A minibinder series against an Algoriphagus DUF5675 protein

The starting design is a helical minibinder of 63 residues that sets its first, second and fourth helices against a DUF5675 domain-containing protein from Algoriphagus. It covers a patch where a target strand runs through a short loop into a helix.

Target sequence: MRLVLHRKYRATLTLGRLLLGQKQLCFTQEPPKACFGKDIACLDEGVYELVAIHSEERGWEIGIGDGGKISTYVGDEKLESNSIYPVTSYRADGTPLFTKLAFFKLMERLEREWERGEIVELQIVSERVPYLLESCLEQSYC

Starting binder sequence: QSIREILMDPNSQDAADFKEFFLQNAGKIGGLSADQVRALSDKELREKYVDEGVAALERMFAQ

Co-folded model of the target and the binder:
């Protein structure tokens, strides 16, 4: 199974849509792209294998390659580097809704594939619309 | 583990989102109008309508 994450880069936040074929599974939030010079950054674009990871502090999460993860928000603090945060929907003011539920539904879907012995991949790309590309390039030159 | 358990956990941010979900879908979940949803506390809404909310969320995720 291959998931595709379509990103839109912003100065303080990376917004995305996580797709399986033509179906959007959830929205996502990530740290800004490294070119914006913040202390945290999103993962590089590419193709990664997704695996289940576990810790006593965080419980089950989804590992992305070496050091990345799909996870849930921890309070109102800054996003973590190399981390992807599922979002079900947004309030009218743009704040995320049902972020733990979005993660749970995604994990449940991946667990079904892993139980079948299937490999799950994540392809991370930017949307190739001129506005998104221009916005990222403009901020990268700052 | 389950949508219901996540929504009933008072420490979950998603439990706080439950009322907003009902307001955004006023008249479509449990027959509640927006005014009826606003009249209930978060706790009352969860305790009385969690099953209706779960069914609506499951329907949304199944699309």
């Amino acid at each position: 199974m291959r998931l595709v994450l379509h990103r839109k880069y912003r100065a303080t936040l990376t917004l995305g849509r996580l797709l399986l074929g033509q179906k959007q599974l959830c929205f996502t939030q990530e740290p800004p792209k490294a070119c914006f010079g913040k202390d945290i950054a999103c993962l590089d674009e590419g193709v990664y294998e997704l695996v289940a990871i576990h810790s006593e502090e965080r419980g089950w999460e989804i590992g992305i390659g070496d050091g990345g993860k799909i996870s849930t928000y921890v309070g109102d603090e800054k996003l973590e580097s190399n981390s992807i945060y599922p979002v079900t929907s947004y309030r009218a003011d743009g704040t995320p809704l049902f972020t733990k539920l979005a993660f749970f539904k995604l994990m449940e879907r991946l667990e079904r594939e892993w139980e079948r012995g299937e490999i799950v991949e994540l392809q991370i790309v930017s949307e190739r619309v001129p506005y998104l590309l221009e916005s990222c390039l403009e901020q990268s030159y700052c | 583990q389950s949508i219901r358990e996540i929504l009933m956990d008072p420490n979950s941010q998603d439990a706080a989102d439950f009322k907003e979900f009902f307001l955004q879908n006023a008249g479509k979940i449990g027959g509640l109008s927006a005014d009826q949803v606003r009249a209930l506390s978060d706790k009352e809404l969860r305790e009385k309508y969690v099953d209706e909310g779960v069914a609506a969320l499951e329907r949304m995720f199944a699309q």

All structures and outcomes here are computed, and none has been measured.

The target's loop residue Phe98 sits in the middle of the site, surrounded by binder Leu7, Asp14, Asp17, Phe21 and Leu57. To one side, binder Ile3 and Ile6 lie against Leu101 and Phe104 of the target helix, while Asp14 hydrogen-bonds to the backbone of its first turn. To the other, binder Asp17 and Glu20 form salt bridges with target Arg91. Met60 and Phe61, near the binder's end, reach target Thr88. Each step is built on and compared with the best design so far, called the reference, and only swaps that improve on it are carried forward.

1. When Asp17→Met is introduced into the starting design, predicted binding declines sharply. The aspartate, on helix 2, pairs with target Arg91, rests against Leu97 and Phe98, and hydrogen-bonds to the Phe98 backbone. A methionine side chain can replace neither polar interaction, which may explain the loss, although the variant cannot be placed reliably on the target.

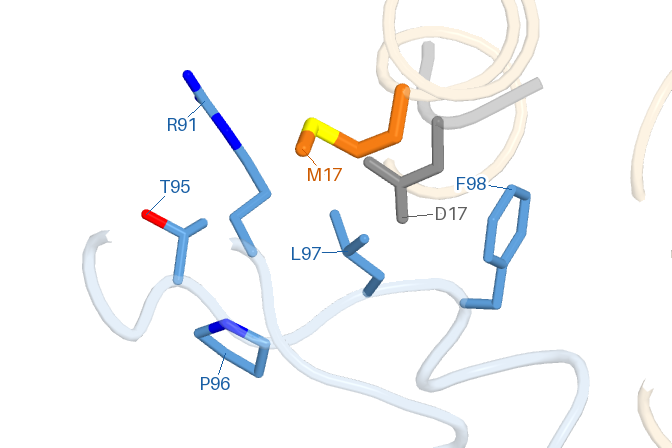
Asp17→Met near target Arg91, Leu97 and Phe98, with the old side chain in gray, the new one in orange and target residues in blue. Dashes in these pictures mark polar contacts in a single prediction; some don't hold up in repeat predictions, and the text doesn't count them.

2. Relative to the reference, Leu7→Ile strengthens the predicted association. Both side chains reach from helix 1 to target Phe98, so the contacts alone do not explain the gain. Moving the branch closer to the backbone may simply give a better fit beside the ring. Ile7 joins the reference.

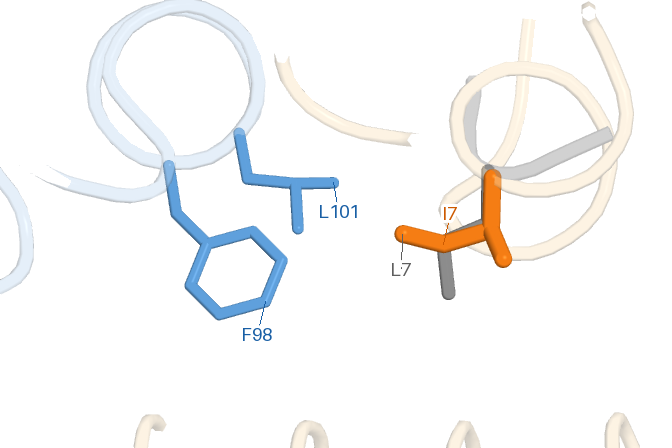
Leu7→Ile beside target Phe98 and Leu101.

3. Once Asp14→Asn is made, the binder is expected to grip the target more loosely. Asp14, on helix 2, touches target Phe98 and Lys100 and hydrogen-bonds to the backbone of Thr99, Lys100 and Leu101. Asparagine loses those bonds and only grazes Phe98, and a new contact between binder Phe18 and that ring does not compensate. The carboxylate probably caps the target helix, whose exposed backbone NH groups suit a negative charge better than a neutral amide.

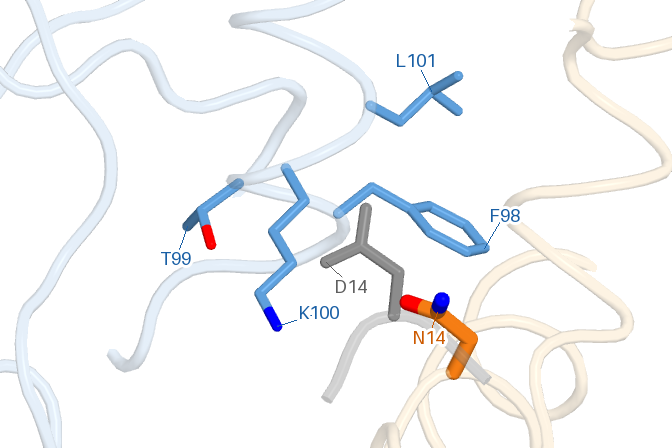
Asp14→Asn with target Phe98, Thr99, Lys100 and Leu101.

4. With Leu57→Ser in the reference, modelled binding falls steeply. From helix 4, the leucine spans target Phe98 and Leu101, two of the site's main hydrophobic side chains. The serine variant yields no trustworthy placement, but such a small, polar residue would presumably leave that surface poorly covered.

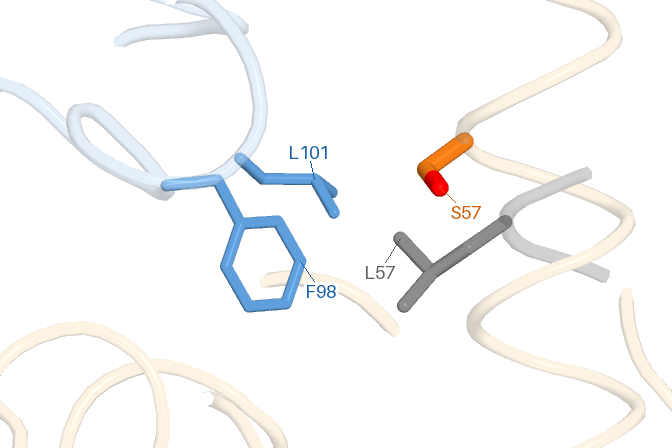
Leu57→Ser opposite target Phe98 and Leu101.

5. Compared with the reference, Phe61→Leu weakens the computed association. The ring on helix 4 lies against target Thr88, Leu101 and Lys105. Leucine keeps the latter two but loses Thr88, and binder Met60 comes away from that threonine as well. It seems to take the reach of an aromatic ring to span target helix and strand here.

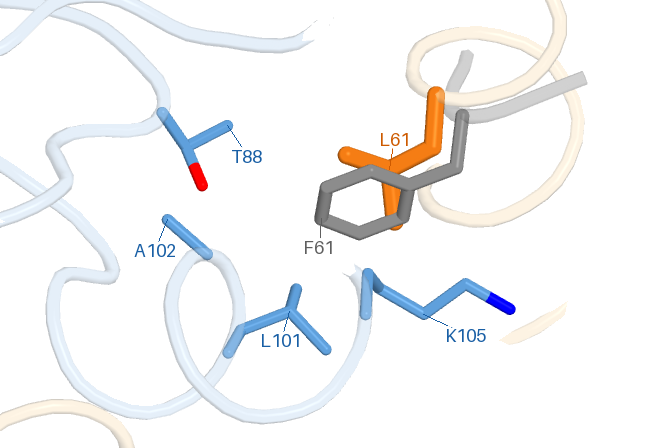
Phe61→Leu among target Thr88, Leu101, Ala102 and Lys105.

6. After Glu20→Gln, the binder is predicted to hold the target less tightly. Glutamine on helix 2 still lies along target Arg91 and Leu97, as glutamate does, but the salt bridge to the arginine is gone. Since the two side chains are nearly the same size and shape, the missing charge is the likely cause.

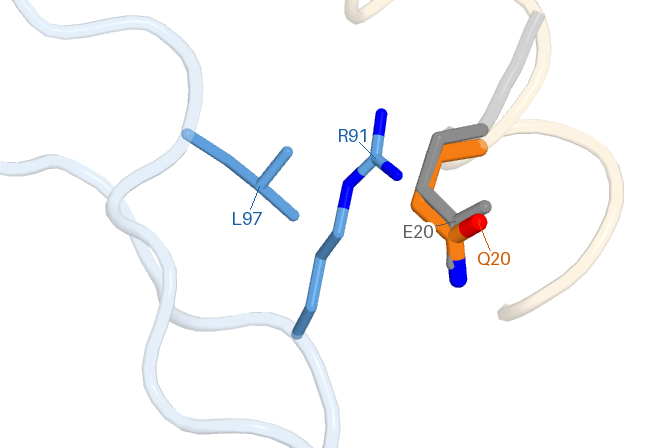
Glu20→Gln next to target Arg91 and Leu97.

7. When Gln1→Met is introduced, predicted binding holds about steady. In the reference, the binder's first residue leans on target Phe104, and methionine does the same. A more hydrophobic side chain apparently adds little at a chain end that is probably mobile, and Gln1 stays.

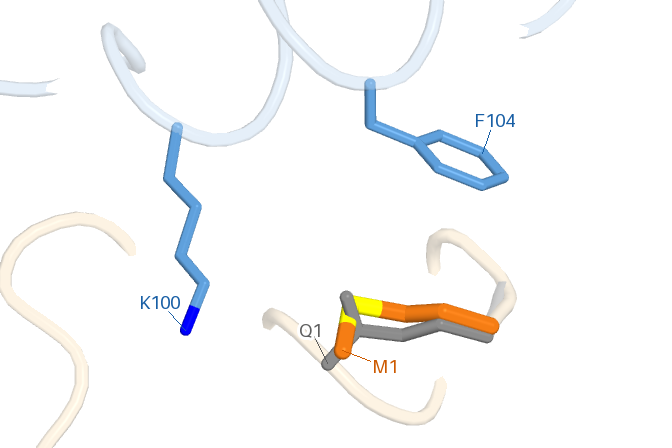
Gln1→Met near target Lys100 and Phe104.

8. Against the reference, Ile6→Asp greatly weakens the modelled association. The isoleucine on helix 1 covers target Leu101 and Phe104. There is no dependable model of the new complex, but a carboxylate in that spot would have to shed water against two nonpolar side chains, a plausible reason for so large a penalty.

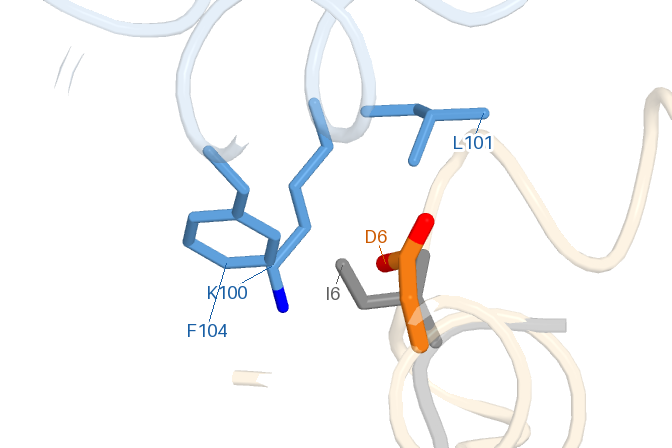
Ile6→Asp with target Lys100, Leu101 and Phe104.

9. Once Phe18→Asp/Leu57→Tyr is made, the expected grip is far looser. In the reference, Phe18 on helix 2 only brushes target Phe98, while Leu57 sits against both Phe98 and Leu101. The variant's position on the target is uncertain. Tyrosine may be too bulky for the leucine's place, and aspartate may disturb the binder's own packing, but the two effects cannot be separated.

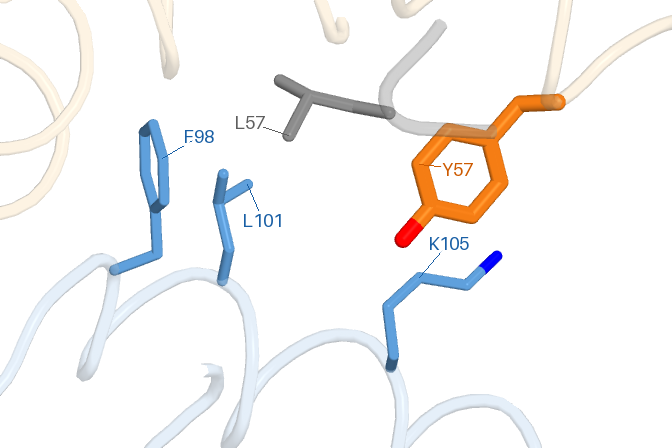
Leu57→Tyr near target Phe98, Leu101 and Lys105, with the variant laid onto the earlier design's pose.

10. With Ser12→Ile introduced, computed binding is essentially unchanged. The serine, in the loop between helices 1 and 2, hardly reaches target Lys100, whereas isoleucine makes fuller contact with it. That extra contact brings no evident benefit, so the swap is not kept.

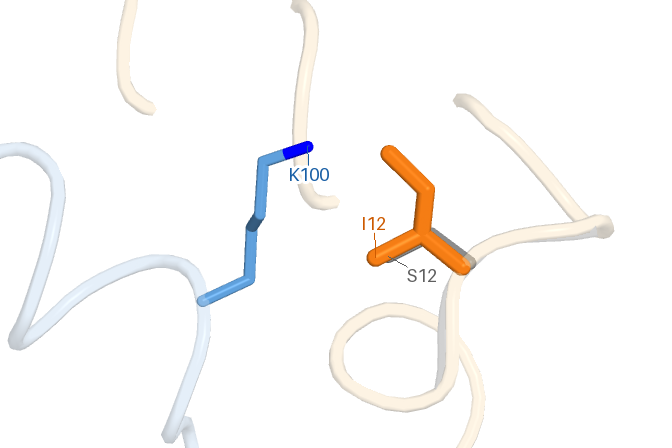
Ser12→Ile beside target Lys100.

11. Relative to the reference, Gln1→Phe/Asp17→Ala weakens the predicted association severely. Phe1 keeps the contact with target Phe104 and adds Lys105. Ala17 still touches target Leu97 and Phe98 but lacks the aspartate's hydrogen bond to the Phe98 backbone, and binder Glu20 loses its salt bridge to target Arg91. Asp17 itself no longer pairs with Arg91 in this reference. The polar losses would fit with step 1, though neither swap is tested alone and either could contribute.

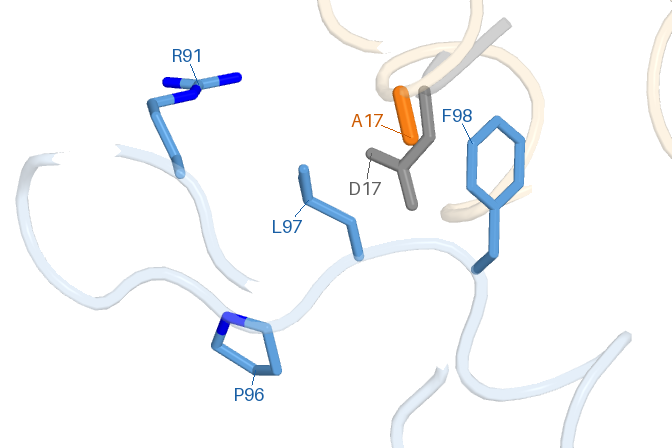
Asp17→Ala with target Arg91, Pro96, Leu97 and Phe98.

12. After Ile3→Gln, the binder is expected to hold on much more loosely. In the reference, Ile3 on helix 1 contacts only target Leu101, and glutamine extends to Phe104 and Lys105 as well. Elsewhere, however, binder Ile7 leaves target Phe98, binder Phe61 leaves target Leu101, and the salt bridge from Glu20 to target Arg91 breaks. A polar group on this hydrophobic patch appears to unsettle the seating of the whole binder, even as its own contacts increase.

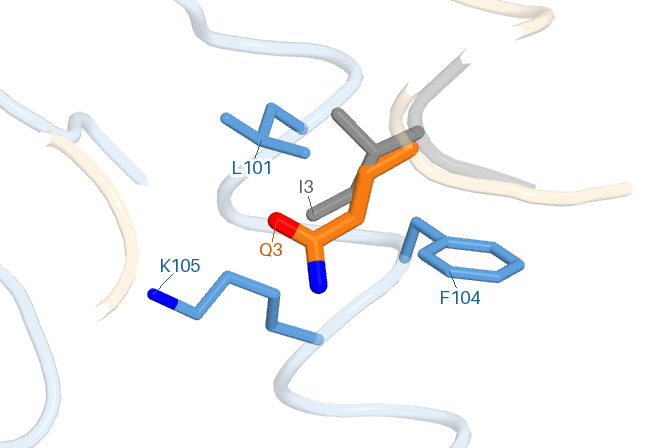
Ile3→Gln facing target Leu101, Phe104 and Lys105.

13. When Ile6→Leu enters the reference, modelled binding declines. Leucine stays on target Leu101 but trades Phe104 for Lys100. The two isomers are similarly hydrophobic, so shape probably decides the matter, with isoleucine better placed to meet the target's ring.

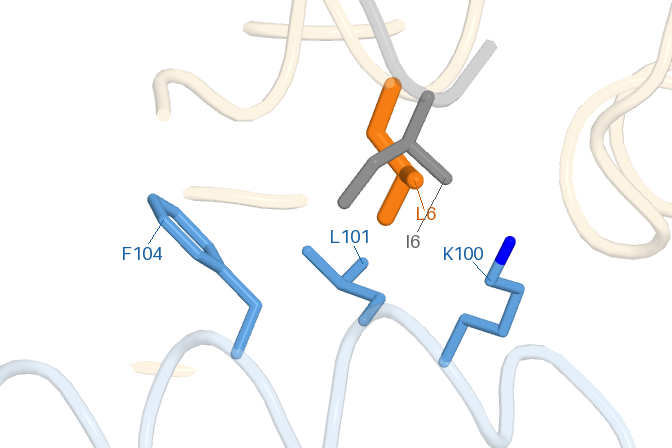
Ile6→Leu alongside target Lys100, Leu101 and Phe104.

14. Compared with the reference, Phe21→Leu strengthens the computed association. Either residue reaches from helix 2 to target Phe98, and the only other change is that binder Met60 draws back from target Thr88, so the contacts offer no clear explanation. Perhaps the smaller side chain fits more easily among those crowded around Phe98. Leu21 is carried forward with Ile7.

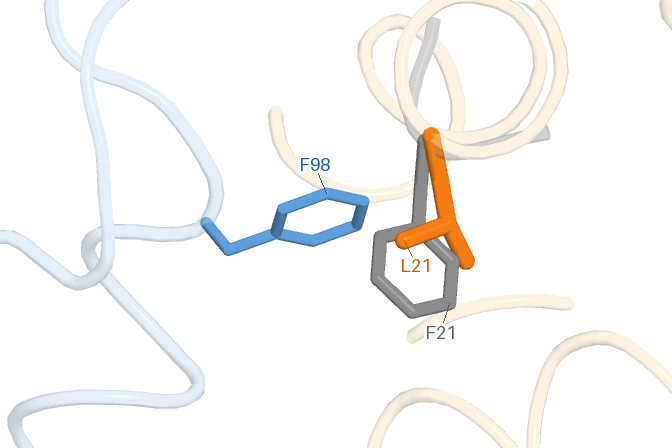
Phe21→Leu against target Phe98.

15. Once Ser12→Thr/Phe61→Tyr is made, the binder is predicted to grip more tightly. In the loop, Thr12 settles against target Lys100, which serine only skims. Tyr61 preserves the ring's contacts with target Thr88, Leu101 and Lys105 and adds a hydrogen bond to Thr88. That bond is chemically attractive, and fuller Lys100 contact did not help in step 10, but the gain can be assigned only to the pair. Both swaps enter the reference.

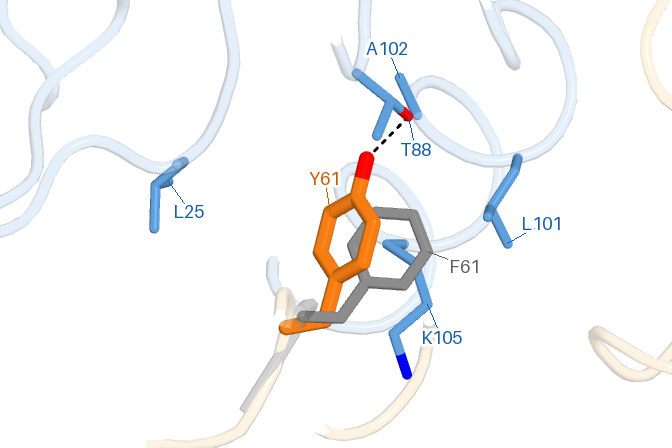
Phe61→Tyr among target Leu25, Thr88, Leu101 and Lys105.

16. With Met60→His in the reference, predicted binding improves. The methionine on helix 4 now makes only glancing contact with target Thr88, whereas histidine rests against it. A compact, polar ring may suit the partly polar threonine better than a flexible thioether does. Binder Gln1 lets go of target Phe104, which does not prevent the gain, and His60 is kept.

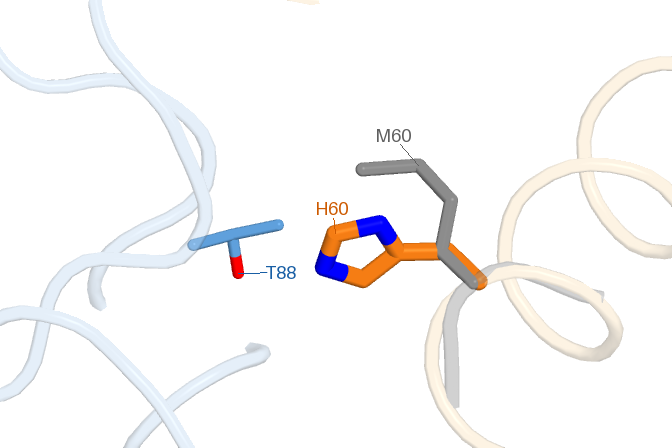
Met60→His beside target Thr88.

17. Relative to this reference, His60→Lys weakens the modelled association. Lysine also contacts target Thr88, and binder Gln1 returns to target Phe104, so no lost contact accounts for the decline. Taken with the methionine result, it suggests that this position prefers a ring to a long, flexible chain.

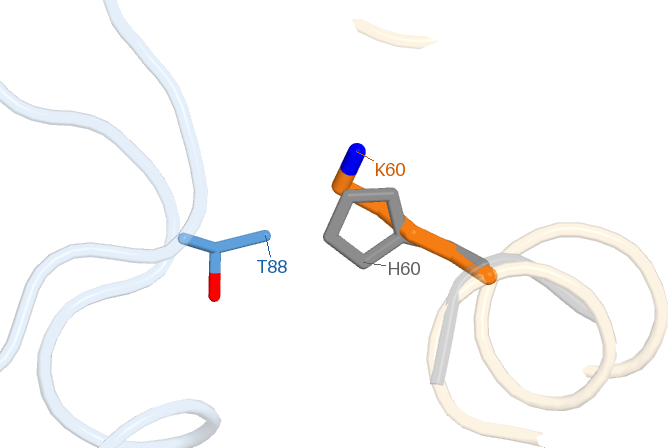
His60→Lys beside target Thr88.

18. After Gln63→Phe, the expected grip is looser. The binder's terminal glutamine scarcely meets target Lys23. Phenylalanine spreads over target Lys23, Leu25, Lys105 and Arg109, and its backbone hydrogen-bonds to Arg112. Meanwhile, binder Asp14 loses its bond to the backbone of target Thr99. The new contacts at the edge may come at the expense of the central fit, though that one bond need not be the cause. Gln63 stays.

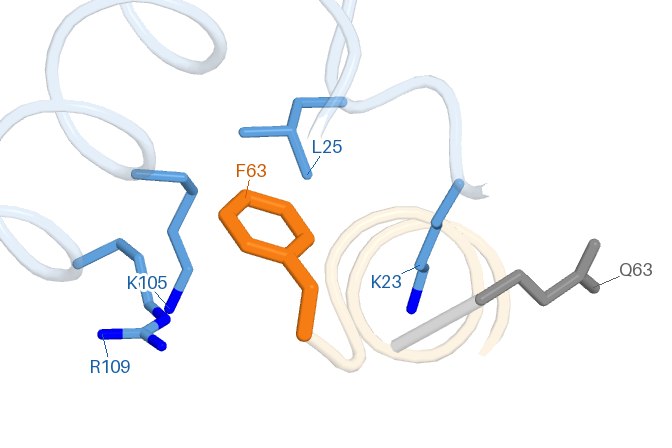
Gln63→Phe near target Lys23, Leu25, Lys105 and Arg109, with the old binder laid onto the new pose.

19. When Ile6→Val is introduced, computed binding stays about level. In this reference, Ile6 touches target Lys100 and Phe104, while valine touches Leu101 and Phe104. Binder Gln1 and Ile3 pick up target Phe104 and Lys105, respectively, as Asp14 loses its bond to target Thr99 and Leu57 its contact with target Leu101. Valine shares isoleucine's β-branching and, unlike leucine, keeps hold of Phe104, which may be why it is tolerated. The reference retains Ile6.

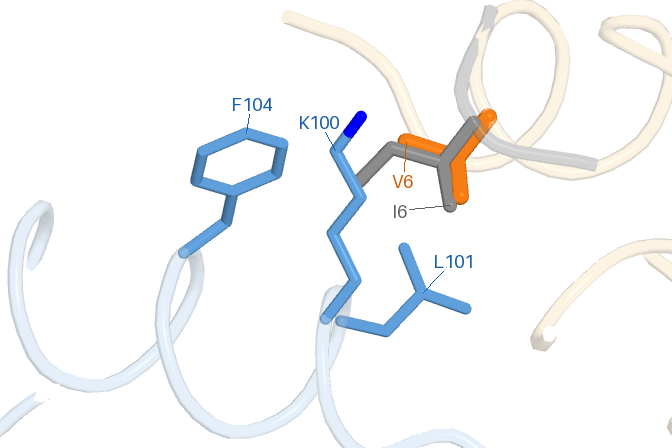
Ile6→Val with target Lys100, Leu101 and Phe104.

The best design of the series is the one from step 16, carrying Leu7→Ile/Ser12→Thr/Phe21→Leu/Met60→His/Phe61→Tyr. Its predicted binding is far better than that of the starting design, and its interface is modelled with confidence. The model also shows hydrogen bonds from binder Gln24 to the backbone of target Tyr90, and from the backbone of binder Tyr61 to target Lys23.

Final binder sequence: QSIREIIMDPNTQDAADFKELFLQNAGKIGGLSADQVRALSDKELREKYVDEGVAALERHYAQ

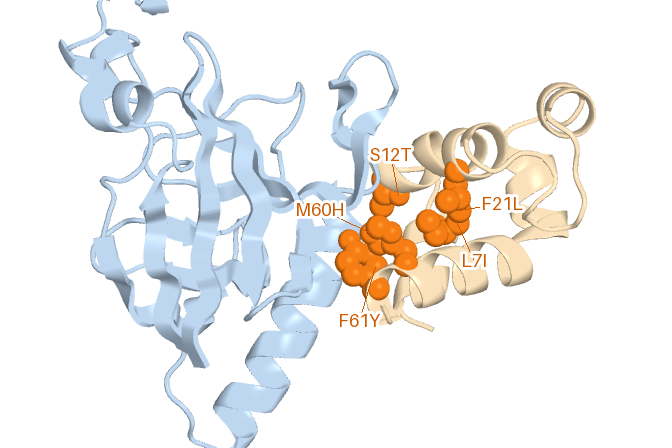
The whole final complex, with the target in pale blue, the binder in pale orange and the side chains that differ from the start as orange spheres.

For this target, the predictions favor a closely fitted hydrophobic surface over its Phe98, Leu101 and Phe104. On the binder, that means isoleucine at positions 3 and 7, leucine at 21 and 57, and a β-branched isoleucine or valine at 6. They also favor three acidic binder residues around that surface: Asp14 at the start of the target helix, Asp17 at the backbone of target Phe98, and Glu20 opposite target Arg91. Toward target Thr88, rings do best, with histidine at 60 and an aromatic residue at 61, where tyrosine is favored in combination with Thr12.

The models argue against neutralizing any of the three acids, placing polar or charged side chains at binder positions 3, 6 or 57, or trading the ring at 61 for leucine. Adding hydrophobic contact at the chain ends or at loop position 12 brings no predicted gain, and at position 63 it costs binding in the model. The fit of the central side chains and the polar bonds around them appear to matter more than how much of the target the binder touches.